Student: The target is a bacterial DUF2188 domain-containing protein. What surface does a nanobody have to cover?

Tutor: A patch of strands and adjoining loops, where charged side chains mix with histidines, glycines and a few nonpolar residues. The structures and binding changes we discuss are all computed predictions, not experimental observations.

Student: Here is the target sequence: MAEKKPAVHTVPNKDGGWDNKQDGKTISHHPTKAAAEESGRRAAKQDKTEHRIHNKDGKISNANSYGNDPIPPKDKN

And here is the starting nanobody: QLQLVESGGGLVQAGGSMRLSCAASRNIIHYELGWHRQAPGKQRELVAKILDDYTFYADSVKGRFTISRDNTKNTVYLQMNSLKVEDTAVYYCAALSLYTNGEYWGQGTQVTVSS

Tutor: We number each chain sequentially, without an antibody scheme. Each round edits the best design so far, called the parent sequence. The starting nanobody has no reliable placement on the target, so its contacts are unknown.

Student: What does F56N/S97W, spanning CDR2 and CDR3, do?

Tutor: It comes out behind in the prediction. One loop loses an aromatic ring and the other gains one, but the placement stays uncertain and neither edit can be singled out.

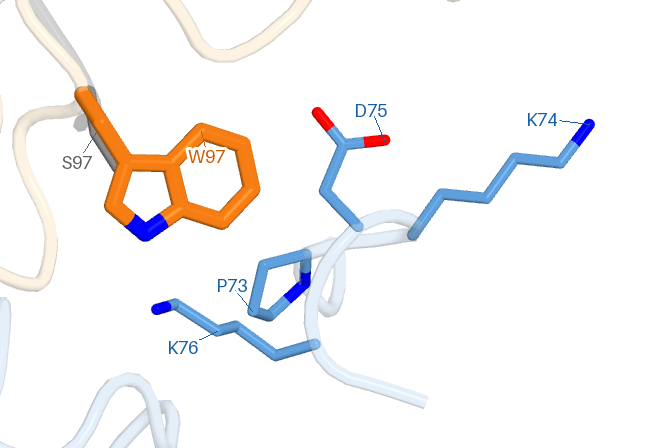
S97W is shown near target Pro73 to Lys76, with the old side chain overlaid in gray, the new one in orange and target residues in blue. The close-ups each come from a single predicted structure, whose polar contacts are dashed; some don't hold up in repeat predictions, and the text doesn't count them.

Student: And F56L alone, which keeps the position hydrophobic?

Tutor: It is predicted to impair binding. Leucine may be a poor substitute for the flat ring, though there are no dependable contacts to confirm that.

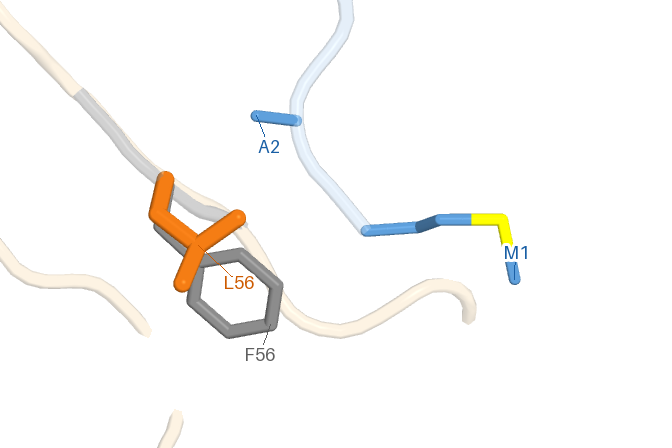
F56L is shown with target Met1 and Ala2.

Student: What about K49A in CDR2?

Tutor: The prediction puts it behind. Alanine removes both length and positive charge, and with the complex unsettled, we cannot tell which matters.

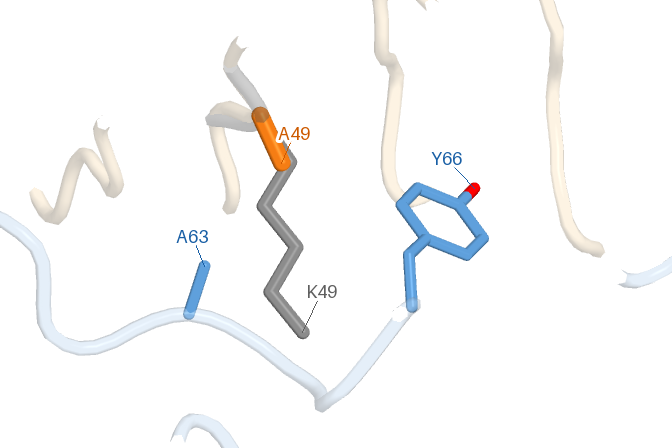
K49A appears beside target Ala63 and Tyr66.

Student: How does the CDR2 pair D52Y/F56I fare?

Tutor: Predicted binding is impaired. An acid becomes aromatic and a ring becomes a branched chain, but no trustworthy arrangement emerges to explain the result.

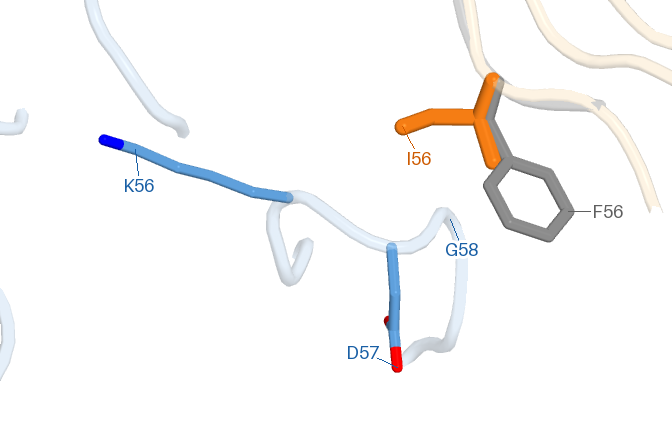
F56I is drawn with target Lys56, Asp57 and Gly58.

Student: Does K49L differ, since leucine keeps more bulk than alanine?

Tutor: It also comes out behind in the prediction, still without a clear placement. Both results would fit a role for lysine's amino group.

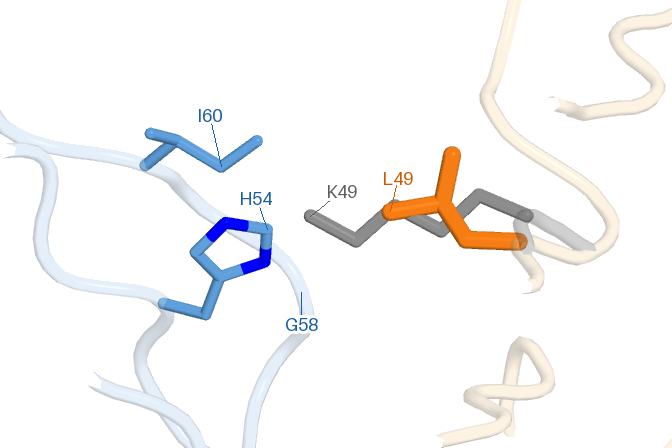
K49L is shown among target His54, Gly58 and Ile60.

Student: What happens with Y54A/S97G?

Tutor: The pair is predicted to impair binding. It removes a CDR2 ring and may loosen CDR3, but the contacts are too uncertain to assign a cause.

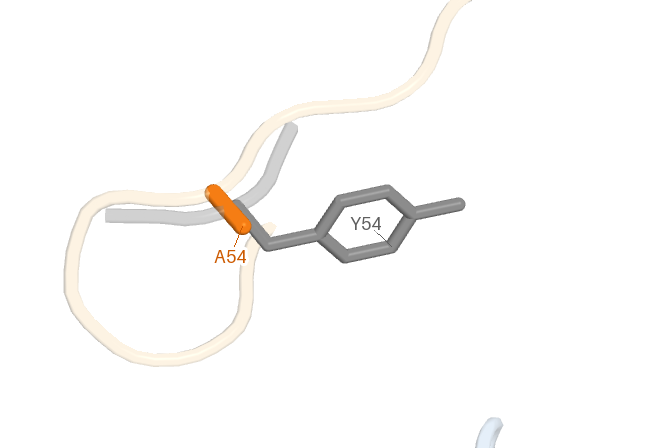
Y54A is shown with no target residue near enough to draw.

Student: And Y54K/S97G?

Tutor: This falls behind in the prediction too, with the placement unresolved. Both pairs lose the tyrosine and introduce glycine, so either change could be responsible. The starting nanobody remains the parent sequence.

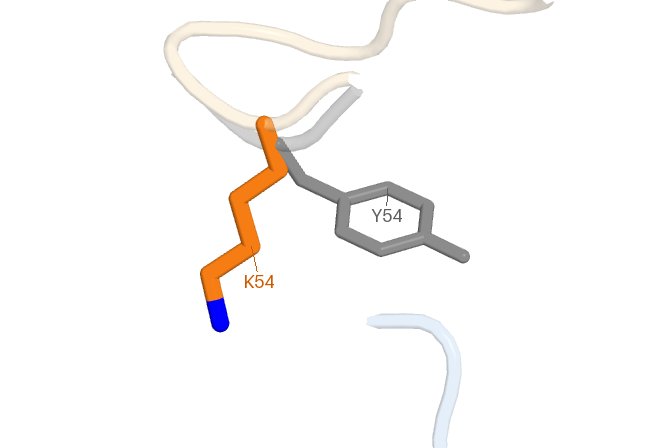
Y54K appears without any target residue in drawing range.

Student: What does T55I/L98S do?

Tutor: Neither old residue has known contacts. The pair comes out ahead in the prediction and becomes the parent sequence. The nanobody now has a defined placement: its CDR3 Ser98 makes a backbone-to-backbone hydrogen bond with target Ala7 and also hydrogen bonds to target His9. Its CDR2 Ile55 has no consistent target contact. A small polar residue plausibly suits the spot beside the histidine, although this round does not separate the edits.

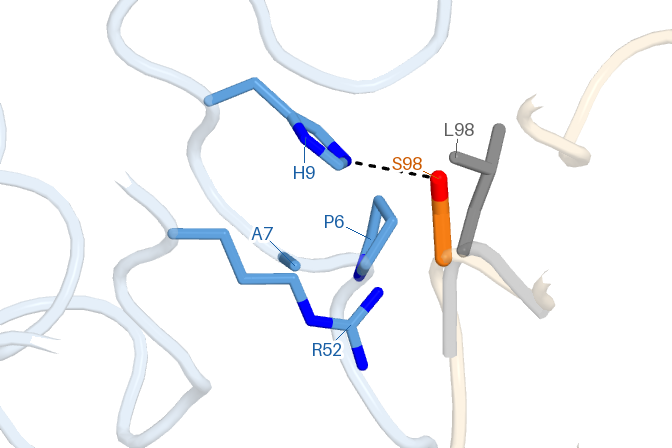
L98S is shown with target Pro6, Ala7, His9 and Arg52.

Student: How about G102D in CDR3?

Tutor: The binder's Gly102 makes no lasting contact with the target. Predicted binding is essentially unchanged, and the edit is not kept. Aspartate finds no regular partner either, which may be why the added charge matters little.

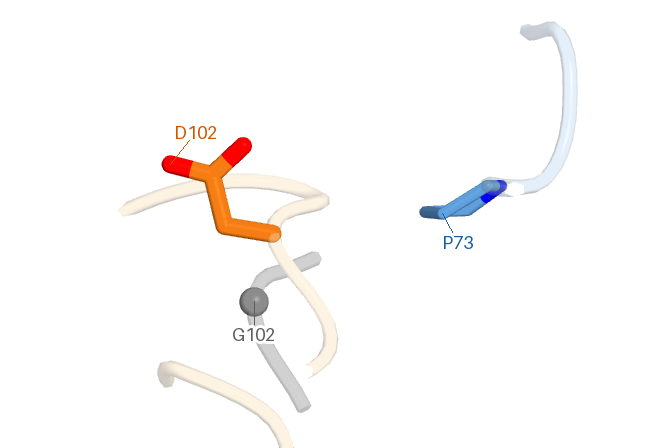
G102D is drawn with target Pro73.

Student: What about F56T/T100Q?

Tutor: The binder's Phe56 rests against target Asp57 and Gly58, while the backbone of its Thr100 hydrogen bonds to target Arg52. The pair comes out far behind in the prediction, and the defined placement is lost. Removing the ring's packing is a possible cause, but the glutamine could contribute too.

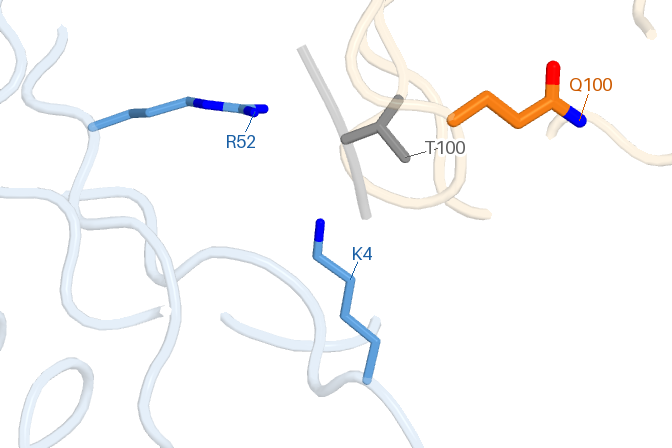
T100Q is shown with target Lys4 and Arg52.

Student: And K49I/Y99W?

Tutor: The binder's Lys49 hydrogen bonds to target His54 and to the backbone of target Gly58, which it also lies against. Its Tyr99 lines target Lys4, Lys5 and Pro6, with a backbone hydrogen bond to that Lys4. Together the edits are predicted to impair binding greatly, leaving no reliable contacts. Isoleucine cannot supply lysine's side-chain hydrogen bonds, which fits the earlier alanine and leucine results, but the larger tryptophan may also fit poorly.

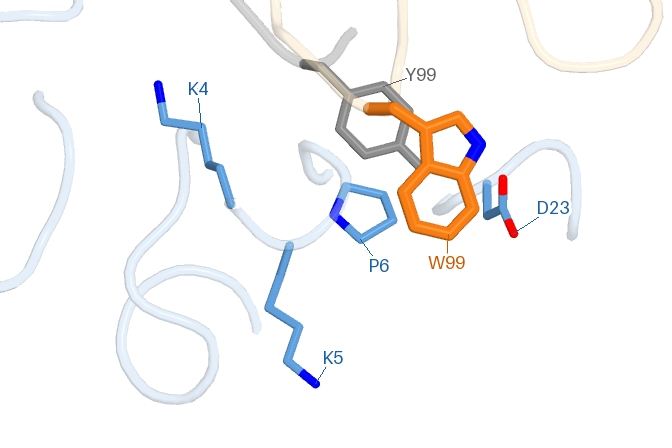
Y99W appears with target Lys4, Lys5, Pro6 and Asp23.

Student: What does S97I do by itself?

Tutor: The binder's Ser97 hydrogen bonds through its backbone to target Arg52. The prediction is about level, so serine stays. Isoleucine has no persistent contact, and other hydrogen bonds disappear: binder Ser98 to target Ala7, binder Tyr99 to target Lys4, and binder Asn101 to target Arg52. The contacts do not explain why this costs so little.

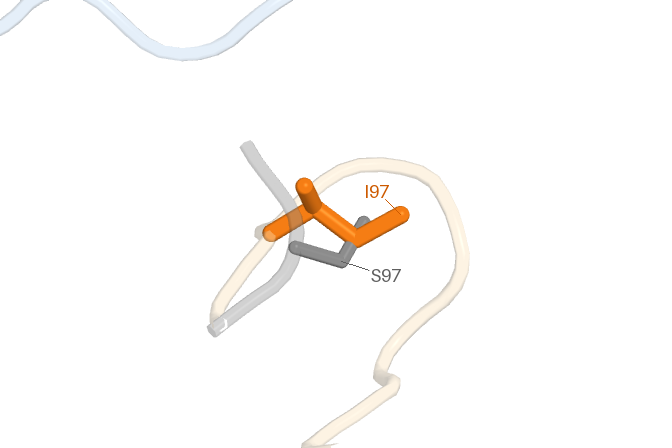
S97I is shown with no target residue close enough to include.

Student: And F56Q?

Tutor: This replaces the ring lying on target Asp57 and Gly58. The prediction puts it far behind, and the nanobody's position becomes uncertain. Here the edit stands alone. Glycine leaves its backbone exposed, and a flat ring probably covers that surface better than a flexible, polar glutamine. That fits the predicted setback in every variant lacking the binder's Phe56.

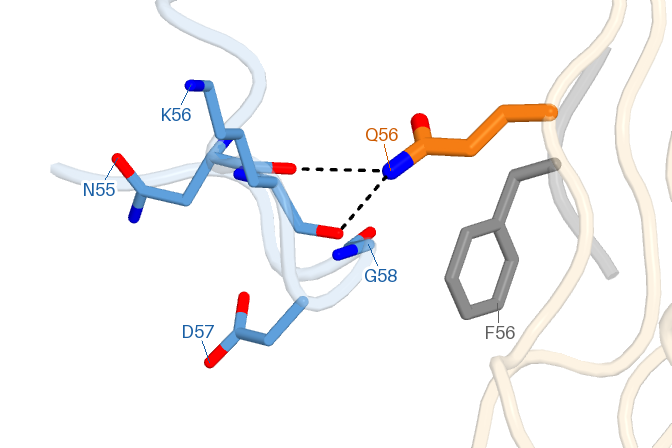
F56Q is drawn beside target Asn55, Lys56, Asp57 and Gly58.

Student: What happens with N101S in CDR3?

Tutor: The binder's Asn101 hydrogen bonds to target Arg52. The edit is predicted to improve binding and joins the parent sequence. Serine only grazes target Glu50 and Arg52, so the contacts offer no clear explanation. Perhaps a shorter polar side chain is easier to accommodate beside those charged residues.

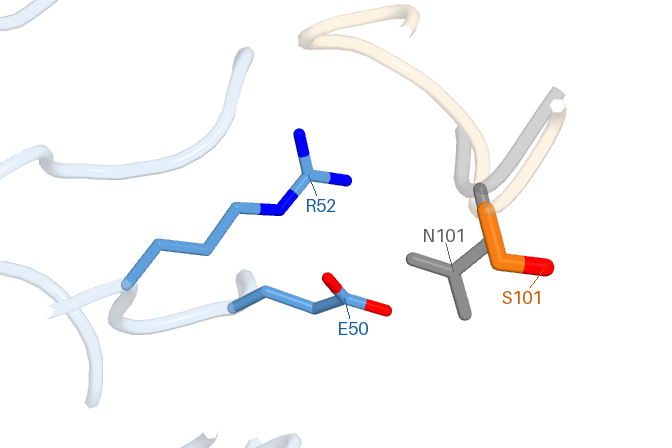
N101S is shown with target Glu50 and Arg52.

Student: How does S98I fare?

Tutor: The binder's Ser98 holds hydrogen bonds with target Ala7 and His9. Replacing it sharply impairs predicted binding, and no dependable placement remains. Isoleucine lacks a hydroxyl, and its bulk may keep the backbones apart. The original leucine also went with an uncertain placement, suggesting that this position prefers something small and polar.

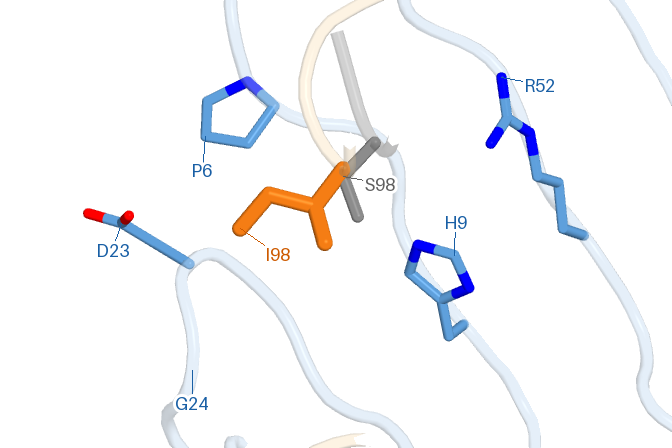
S98I appears among target Pro6, His9, Asp23, Gly24 and Arg52.

Student: And L96W, also in CDR3?

Tutor: The binder's Leu96 just brushes target Arg52 and Ile60. The edit comes out far ahead in the prediction and is kept. Tryptophan settles against target Ala7, His9 and Arg52. Meanwhile, the binder's CDR1 Glu32 gains a salt bridge with target Arg52 and contact with target His54, while the backbones of binder Ser97 and Thr100 lose their hydrogen bonds to that arginine. The broad indole probably fills space that leucine leaves open, and may help orient the arginine toward the glutamate.

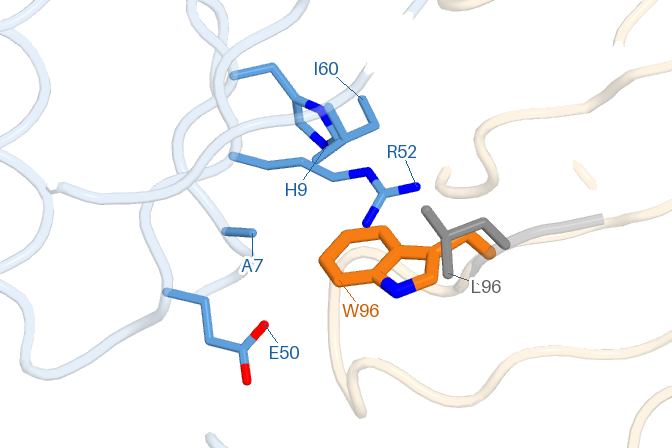
L96W is shown with target Ala7, His9, Glu50, Arg52 and Ile60.

Student: Which design is best overall?

Tutor: The one carrying T55I/L96W/S98 in place of the original residues at those positions, together with N101S; in full, T55I/L96W/L98S/N101S. It comes out far ahead of the start in the prediction, with a confidently modelled interface. Its sequence is: QLQLVESGGGLVQAGGSMRLSCAASRNIIHYELGWHRQAPGKQRELVAKILDDYIFYADSVKGRFTISRDNTKNTVYLQMNSLKVEDTAVYYCAAWSSYTSGEYWGQGTQVTVSS

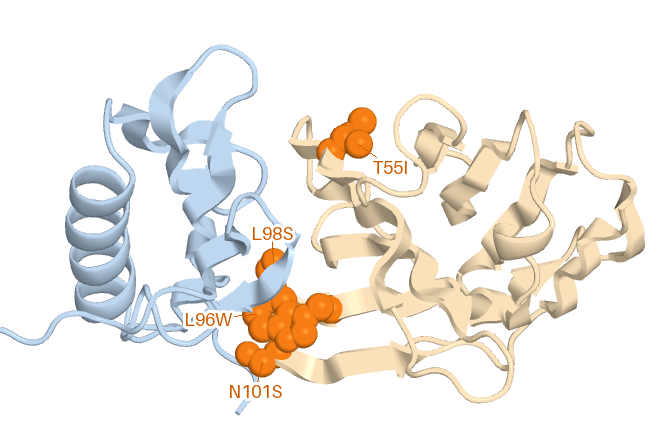
The final complex shows the target in pale blue and the binder in pale orange, with side chains that differ from the start as orange spheres.

Student: So what does this target want from a binder?

Tutor: In CDR3, the predictions favor a broad aromatic at 96 against target His9 and Arg52, and a small hydrogen-bonding residue at 98 beside target Ala7 and His9. They also favor a short polar residue at 101, where serine hydrogen bonds to target Glu50 in the final model. In CDR2, they favor phenylalanine at 56 over target Asp57 and Gly58, and lysine at 49 reaching target His54 and Gly58.

Other modelled contacts are not tested individually. The binder's Glu32 and Asp53 form salt bridges with target Arg52 and Lys21, respectively. Its Tyr54 covers target Val11, Pro12 and His54, and its Tyr99 lies along target Lys4 to Pro6 while hydrogen bonding to target Asp23.

The predictions argue against removing the ring at binder position 56, making 49 nonpolar, or putting a bulky hydrophobic side chain at 98.